A loop arginine, next to a lysine, marked one end of the site addressed on a YdeI/OmpD-associated family protein from Flavobacteriaceae. An 89-residue helical minibinder was varied against this target, and each mutant was compared with the current lead. All structures and binding changes described here were computed, and none was measured.

Target sequence, possibly a single domain: MPEELNRILNSNKELNTSFKALIPGKRHEYCEYISEAKREATKLKRLEKITPMIIKGVGLYDKYKNC

Starting binder: GLASLEEILQHGGPKDIYRIVKRQVRKVLKRVKSKRSRRELRRVLKNMIKYYRKYRRAMKRDADDEVVDAYAKEFMIQAHKGLKLMKQQ

In silico complex, binder last:
């Protein structure tokens, strides 16, 4: 669990509940997406992108499953 | 089997999709008889590898979201094309 993601989950109950409701594979994808970034600024930008997706209960790349 | 690939494409992440679909494409390439089908599957395999590598590199170099997403999209397109071609065999 990347620290930056953990901090946001701990401070936002709705986000935490939504994240925990994701299947393990989707949770792992989000963790990897944040941890792969080198710079703090990039991690924060990626966190901002994924927050509404987590609330909706979708995985990082679910939108491409019907290509 | 192919039903398992459909499940991975539906619920899996890019890493699992890449590993499993790539392996299955290589397996089918060993037995496909049609010259046209072999050429199409080889092109898919080449493109899957290319776009997955670009996707991973973009993530690791802190590329903009749009860049990472575009490579993930292209990778997913190739993976679905691979499944479709393999189902036709």
């Amino acid at each position: 669990m990347p620290e930056e993601l953990n901090r946001i989950l701990n401070s936002n109950k709705e986000l935490n509940t939504s994240f925990k409701a994701l299947i393990p594979g989707k949770r792992h994808e989000y963790c990897e997406y944040i941890s792969e970034a080198k710079r703090e600024a990039t991690k924060l930008k990626r966190l901002e992108k994924i927050t509404p997706m987590i609330i909706k209960g979708v995985g990082l790349y679910d939108k491409y499953k019907n290509c | 089997g192919l039903a398992s690939l459909e499940e991975i494409l539906q619920h899996g992440g890019p890493k699992d999709i890449y590993r499993i679909v790539k392996r299955q494409v290589r397996k089918v390439l060993k037995r496909v008889k049609s010259k046209r089908s072999r050429r199409e599957l080889r092109r898919v395999l080449k493109n899957m590898i290319k776009y997955y590598r670009k996707y991973r590199r973009a993530m690791k170099r802190d590329a903009d979201d749009e860049v990472v997403d575009a490579y993930a999209k292209e990778f997913m397109i190739q993976a679905h094309k691979g499944l479709k071609l393999m189902k036709q065999q």

Mutant 1 combined R to E at position 56 with D to G at position 62, and the modelled interface deteriorated sharply. Binder R56 had formed salt bridges with target E32 and E36, while binder D62 had hydrogen-bonded to target T42 and the backbone of K38 and R39. The mutant could not be placed reliably. Charge repulsion and lost hydrogen bonds were both plausible causes.

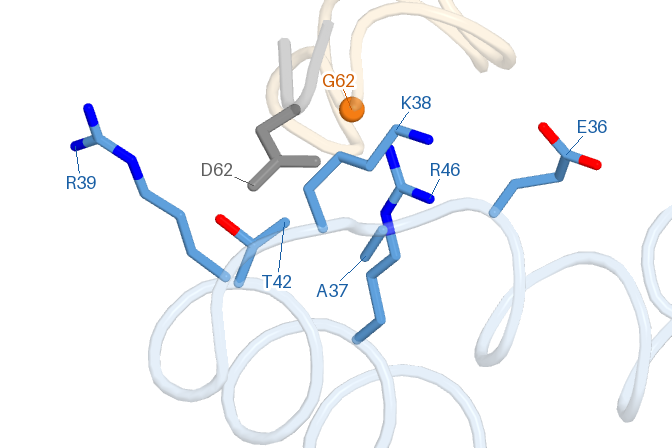
D to G at position 62, with the old side chain in gray, the new in orange, and target residues including K38, R39 and T42 in blue. Throughout, dashed lines are the polar contacts of just the one model drawn; the text counts only contacts that most of the models share.

Mutant 2 carried G to P at position 12, D to E at position 62, K to H at position 73 and Q to N at position 78, a set predicted to be advantageous. Binder E62 kept the aspartate's contacts and added a salt bridge to target R39, perhaps through its longer reach. Binder P12 rested against target G25 and E29, H73 retained packing with target Y64, and N78 made no stable contact. No mutation could be credited alone, and all four entered the current lead.

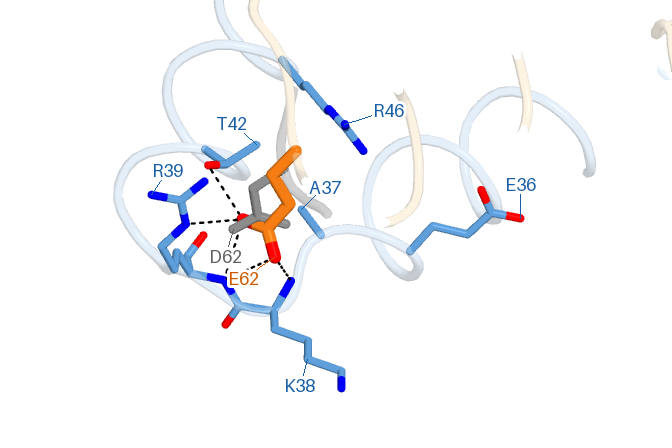
D to E at position 62, beside target K38, R39 and T42.

In mutant 3, H to L at position 11 and E to N at position 62 were expected to hurt severely. Binder position 11 kept its backbone hydrogen bond to target K65. The neutral N62 still bonded to the target's loop backbone but lost the R39 salt bridge and T42 hydrogen bond, making it the likelier cause.

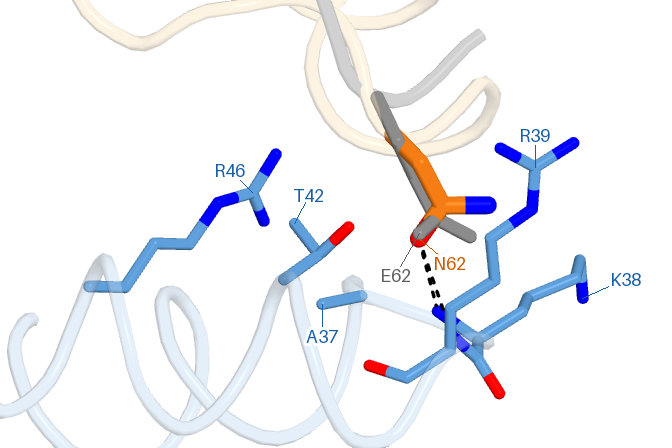
E to N at position 62, beside target K38, R39 and T42.

Mutant 4, with P to G at position 14 and E to V at position 62, was predicted to be highly damaging. Binder P14 had packed against target Y61, and valine could not reproduce the glutamate's polar side-chain contacts. No dependable binding geometry emerged, and the two effects could not be separated.

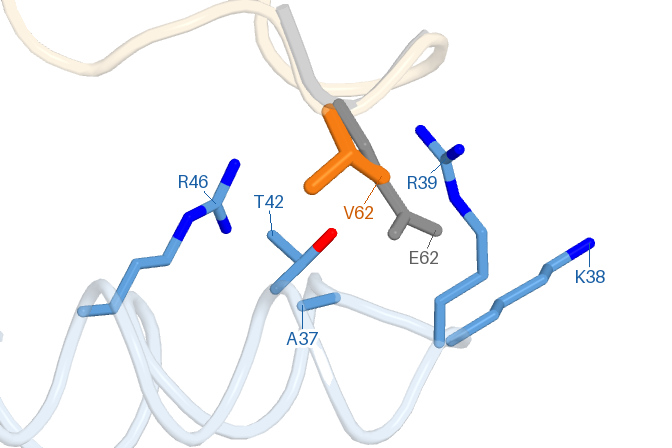
E to V at position 62, overlaid on the earlier pose near target K38, R39 and T42.

With G to R at position 13 in mutant 5, the modelled interface improved. The binder's loop glycine had only grazed target E29 and Y61, whereas arginine formed a salt bridge with E32 on an acidic stretch of target helix. Binder P12 now lay against target Y61, Y64 and K65, while binder L9 and H11 lost their bonds to that lysine. This mutant became the current lead.

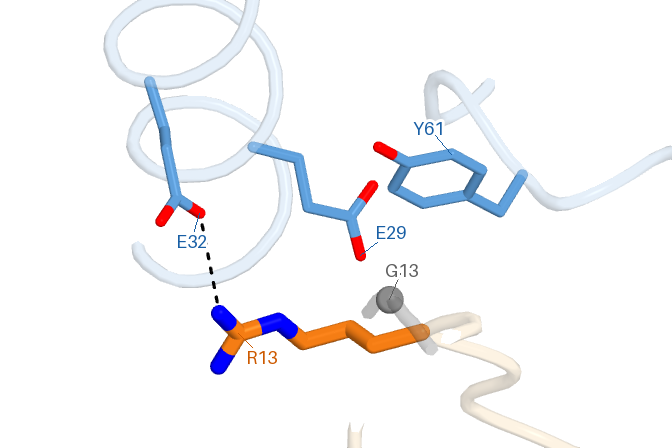
G to R at position 13, with target E29, E32 and Y61.

P to Q at position 12, in mutant 6, was expected to hurt. Glutamine made no lasting contact in place of the proline's packing with target Y61, Y64 and K65, suggesting that a compact, rigid ring suited this aromatic patch.

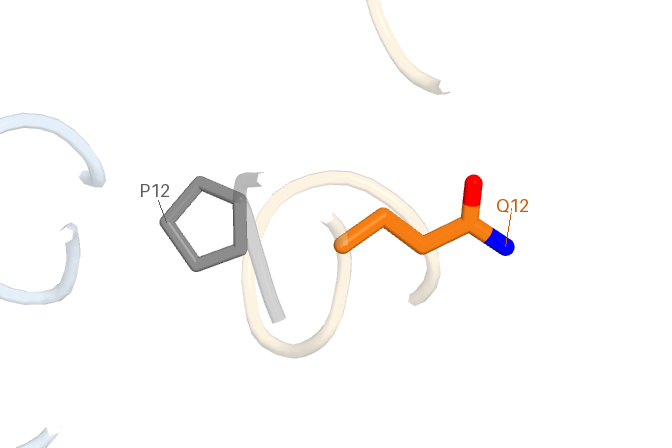
P to Q at position 12, with the old binder overlaid on the new pose.

Mutant 7 introduced L to I at position 9 and was predicted to be tolerated. In the binder's first helix, isoleucine packed against target K65, which leucine had only brushed. The contact brought no evident benefit, and leucine was kept.

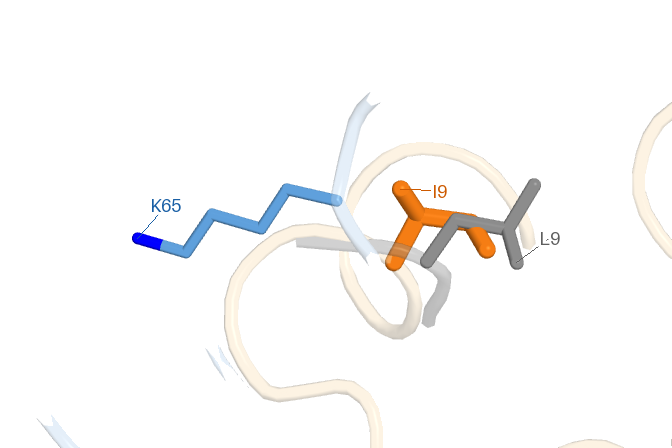
L to I at position 9, beside target K65.

The modelled interface deteriorated greatly with E to V at position 62 in mutant 8. The binder shifted, and valine lay against target K45, R46 and K49, away from the loop that glutamate had held. Binder D65 also lost its hydrogen bond to target Y33. This single mutation implied that the polar contacts of position 62 helped fix the binder's overall placement.

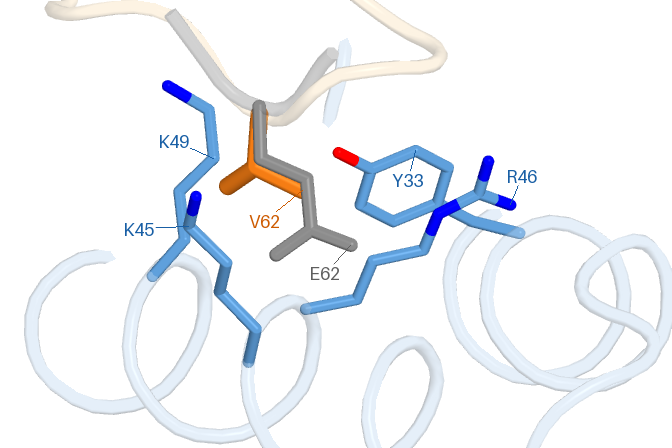
E to V at position 62, with the old binder overlaid on the new pose near target Y33, K45, R46 and K49.

Mutant 9 paired P to A at position 12 with Y to F at position 55 and was predicted to be damaging. Alanine exchanged the proline's packing for a backbone hydrogen bond to target K65. Binder F55 packed against target Y61 more fully than tyrosine had, but binder D65 lost its salt bridge to target K49. Removal of the proline ring may have outweighed the gains.

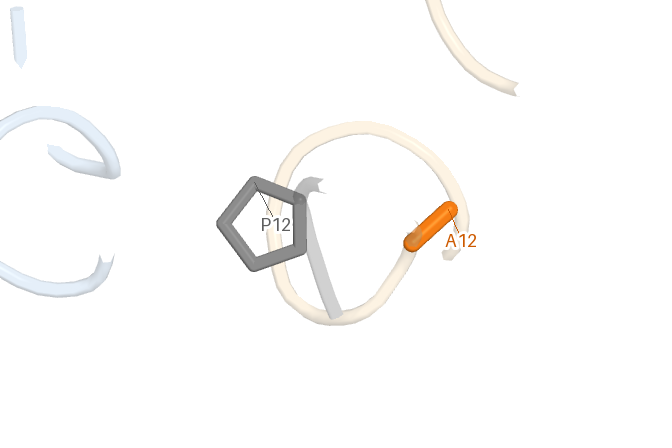
P to A at position 12, with the old binder superimposed on the new pose.

For mutant 10, L to K at position 9 and Y to N at position 55 were expected to hurt badly. Binder K9 gained hydrogen bonds to target K65 and N66, while position 55 lost its marginal contact with target Y61. Binder P12, although unchanged, left its patch, so the new bonds may have come at the cost of loop packing.

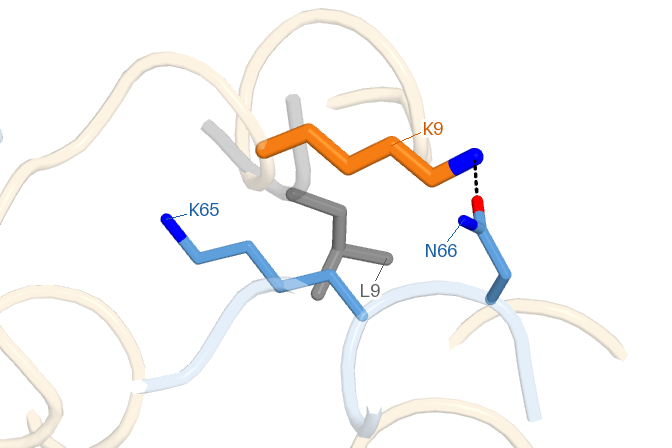
L to K at position 9, with the old binder overlaid on the new pose near target K65 and N66.

Mutant 11 contained L to Y at position 9, P to Q at position 12, E to S at position 62 and D to E at position 69, together predicted to be severely damaging. No credible pose was obtained. The mutations removed the binder's P12 ring and E62 charge, and lengthened an acid that had paired with target K49 and K63. Their separate shares were unknown.

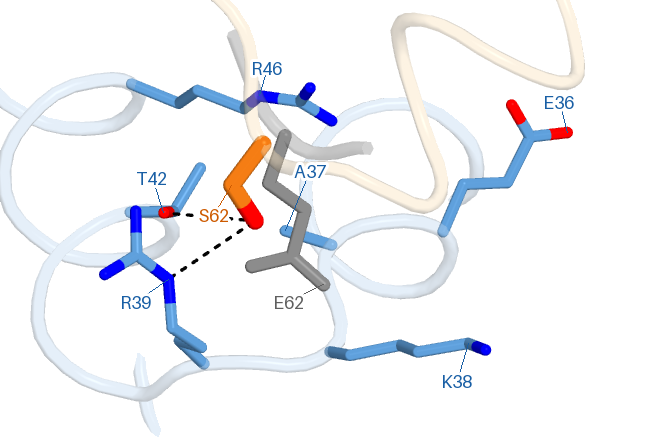
E to S at position 62, beside target K38, R39 and T42.

After P to Y at position 12 in mutant 12, the modelled interface deteriorated. The new side chain only skimmed target K65 and did not pack against target Y61 or Y64. A larger, aromatic ring was apparently no substitute for proline.

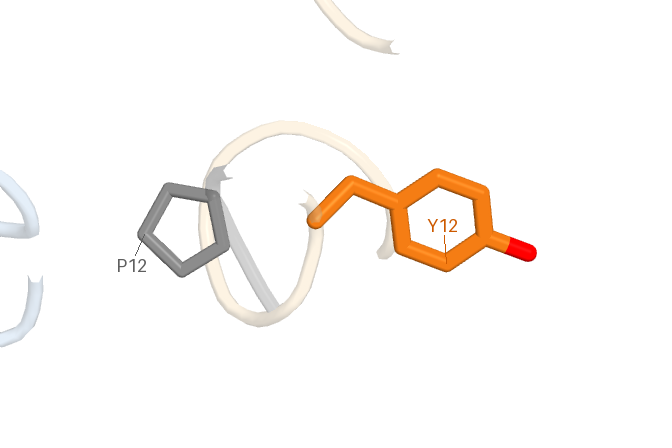
P to Y at position 12, with the old binder overlaid on the new pose.

Mutant 13, P to E at position 12, was predicted to be damaging. Glutamate gave up the proline's packing and made only glancing contact with the like-charged target E29. The setbacks with small, polar, aromatic and acidic replacements pointed to proline's shape or its restraint of the backbone.

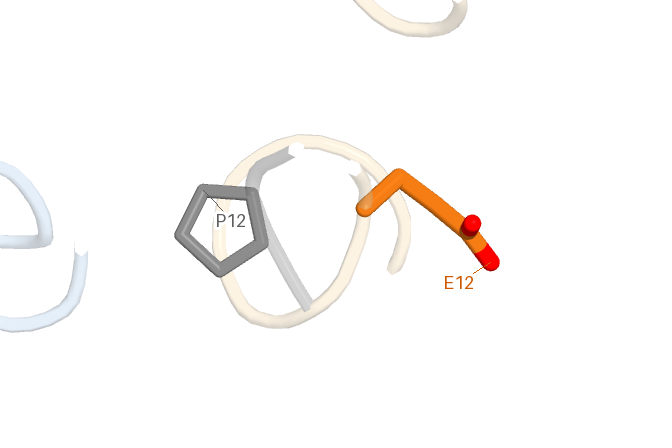
P to E at position 12, with the old binder superimposed on the new pose.

In mutant 14, R to A at position 61 and A to L at position 72 were expected to help. Binder L72 reached both target Y61 and Y64, where alanine had packed only against the latter. Binder position 61 lost a backbone hydrogen bond to target R39. Fuller hydrophobic coverage of the tyrosines was the likelier explanation, though it was not tested alone. Both mutations joined the current lead.

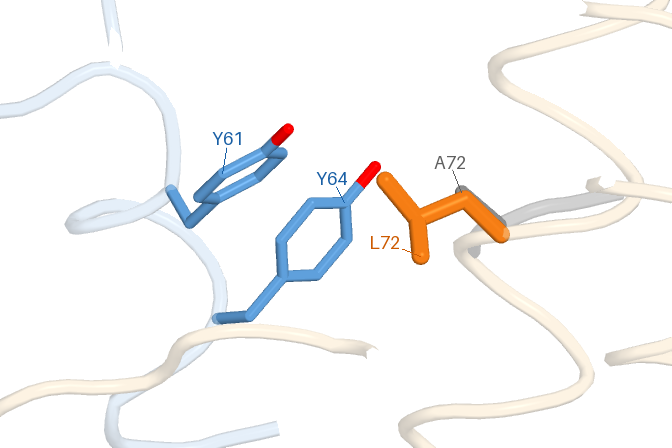
A to L at position 72, with target Y61 and Y64.

Mutant 15 combined I to A at position 8 with L to I at position 85, leaving predicted binding essentially unchanged. Neither binder position contacted the target consistently before or after, and neither mutation was retained.

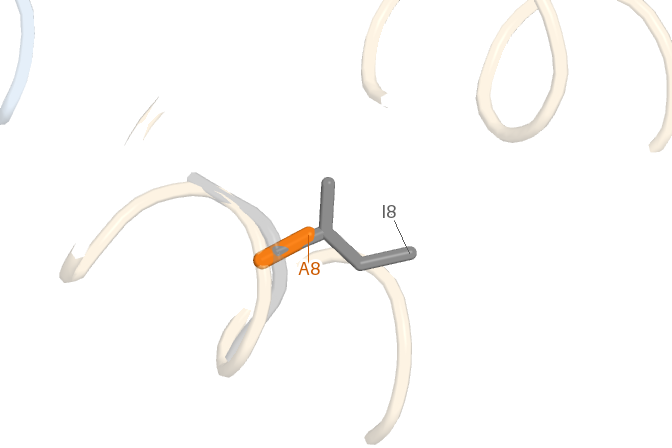
I to A at position 8, with no target residue near enough to show.

Mutant 16 carried R to P at position 13, M to F at position 59, E to N at position 62 and D to G at position 65, and the modelled interface deteriorated drastically. In the current lead, binder R13, E62 and D65 formed salt bridges with target E29, R39 and K49, respectively, and binder M59 packed against target Y33 and R46. Losing those charges together may explain why no reliable complex was predicted.

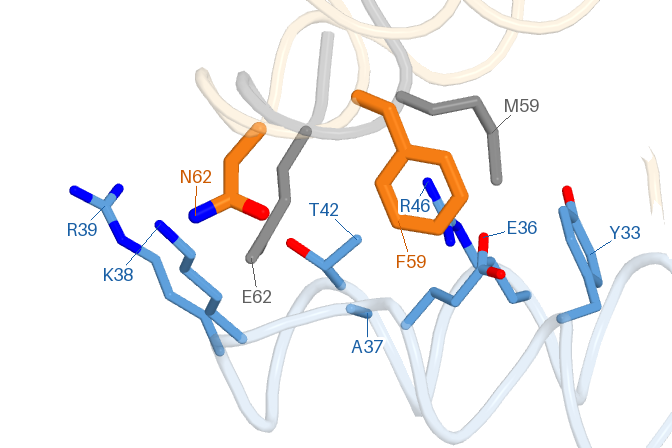
E to N at position 62 and M to F at position 59, with target residues including Y33, R39, T42 and R46.

M to F at position 76, in mutant 17, was expected neither to help nor to hurt. Both hydrophobic side chains lay against target Y64, and methionine was kept.

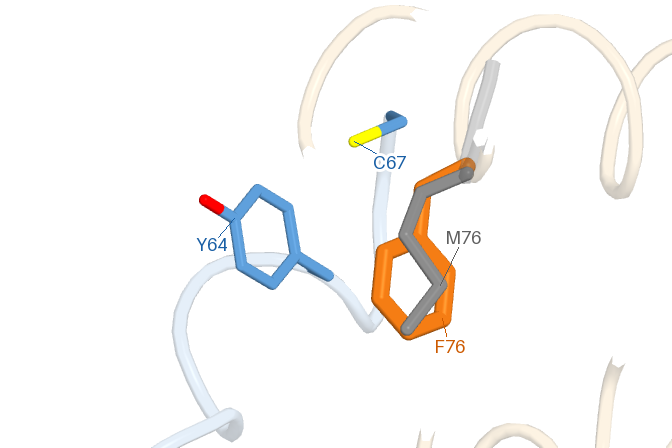
M to F at position 76, with target Y64 and C67.

The best design was mutant 14, whose confidently modelled interface was predicted to be far better than the starting one. It had accumulated P12, R13, A61, E62, L72, H73 and N78.

Final binder: GLASLEEILQHPRPKDIYRIVKRQVRKVLKRVKSKRSRRELRRVLKNMIKYYRKYRRAMKAEADDEVVDAYLHEFMINAHKGLKLMKQQ

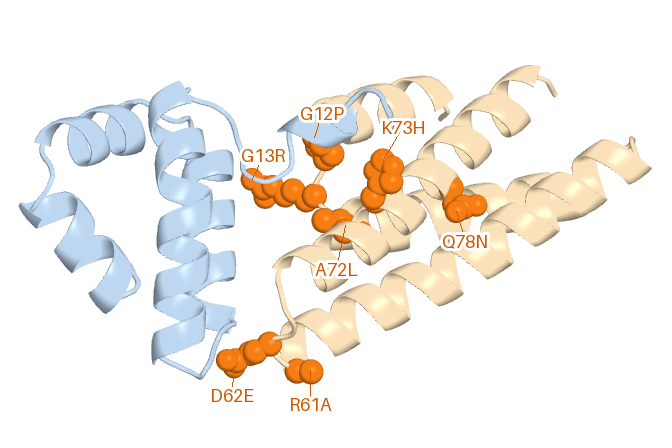
The final complex, with the target in pale blue, the binder in pale orange and side chains that differ from the start as orange spheres.

Overall, the predictions favored glutamate at binder position 62, pairing with target R39 and hydrogen-bonding to target T42 and the neighboring loop backbone. Over target Y61 and Y64 they favored proline at position 12 and, less certainly, leucine at position 72, with methionine or phenylalanine acceptable at position 76. Arginine at position 13 suited the target's acidic helix. Binder R56, D65 and D69 supplied further complementary charges, and binder P14 and M59 added packing, although these were changed only in combinations. The predictions argued against uncharged residues at position 62, against replacing the proline at position 12 and, more tentatively, against nearby mutations that drew it away from the target's tyrosines.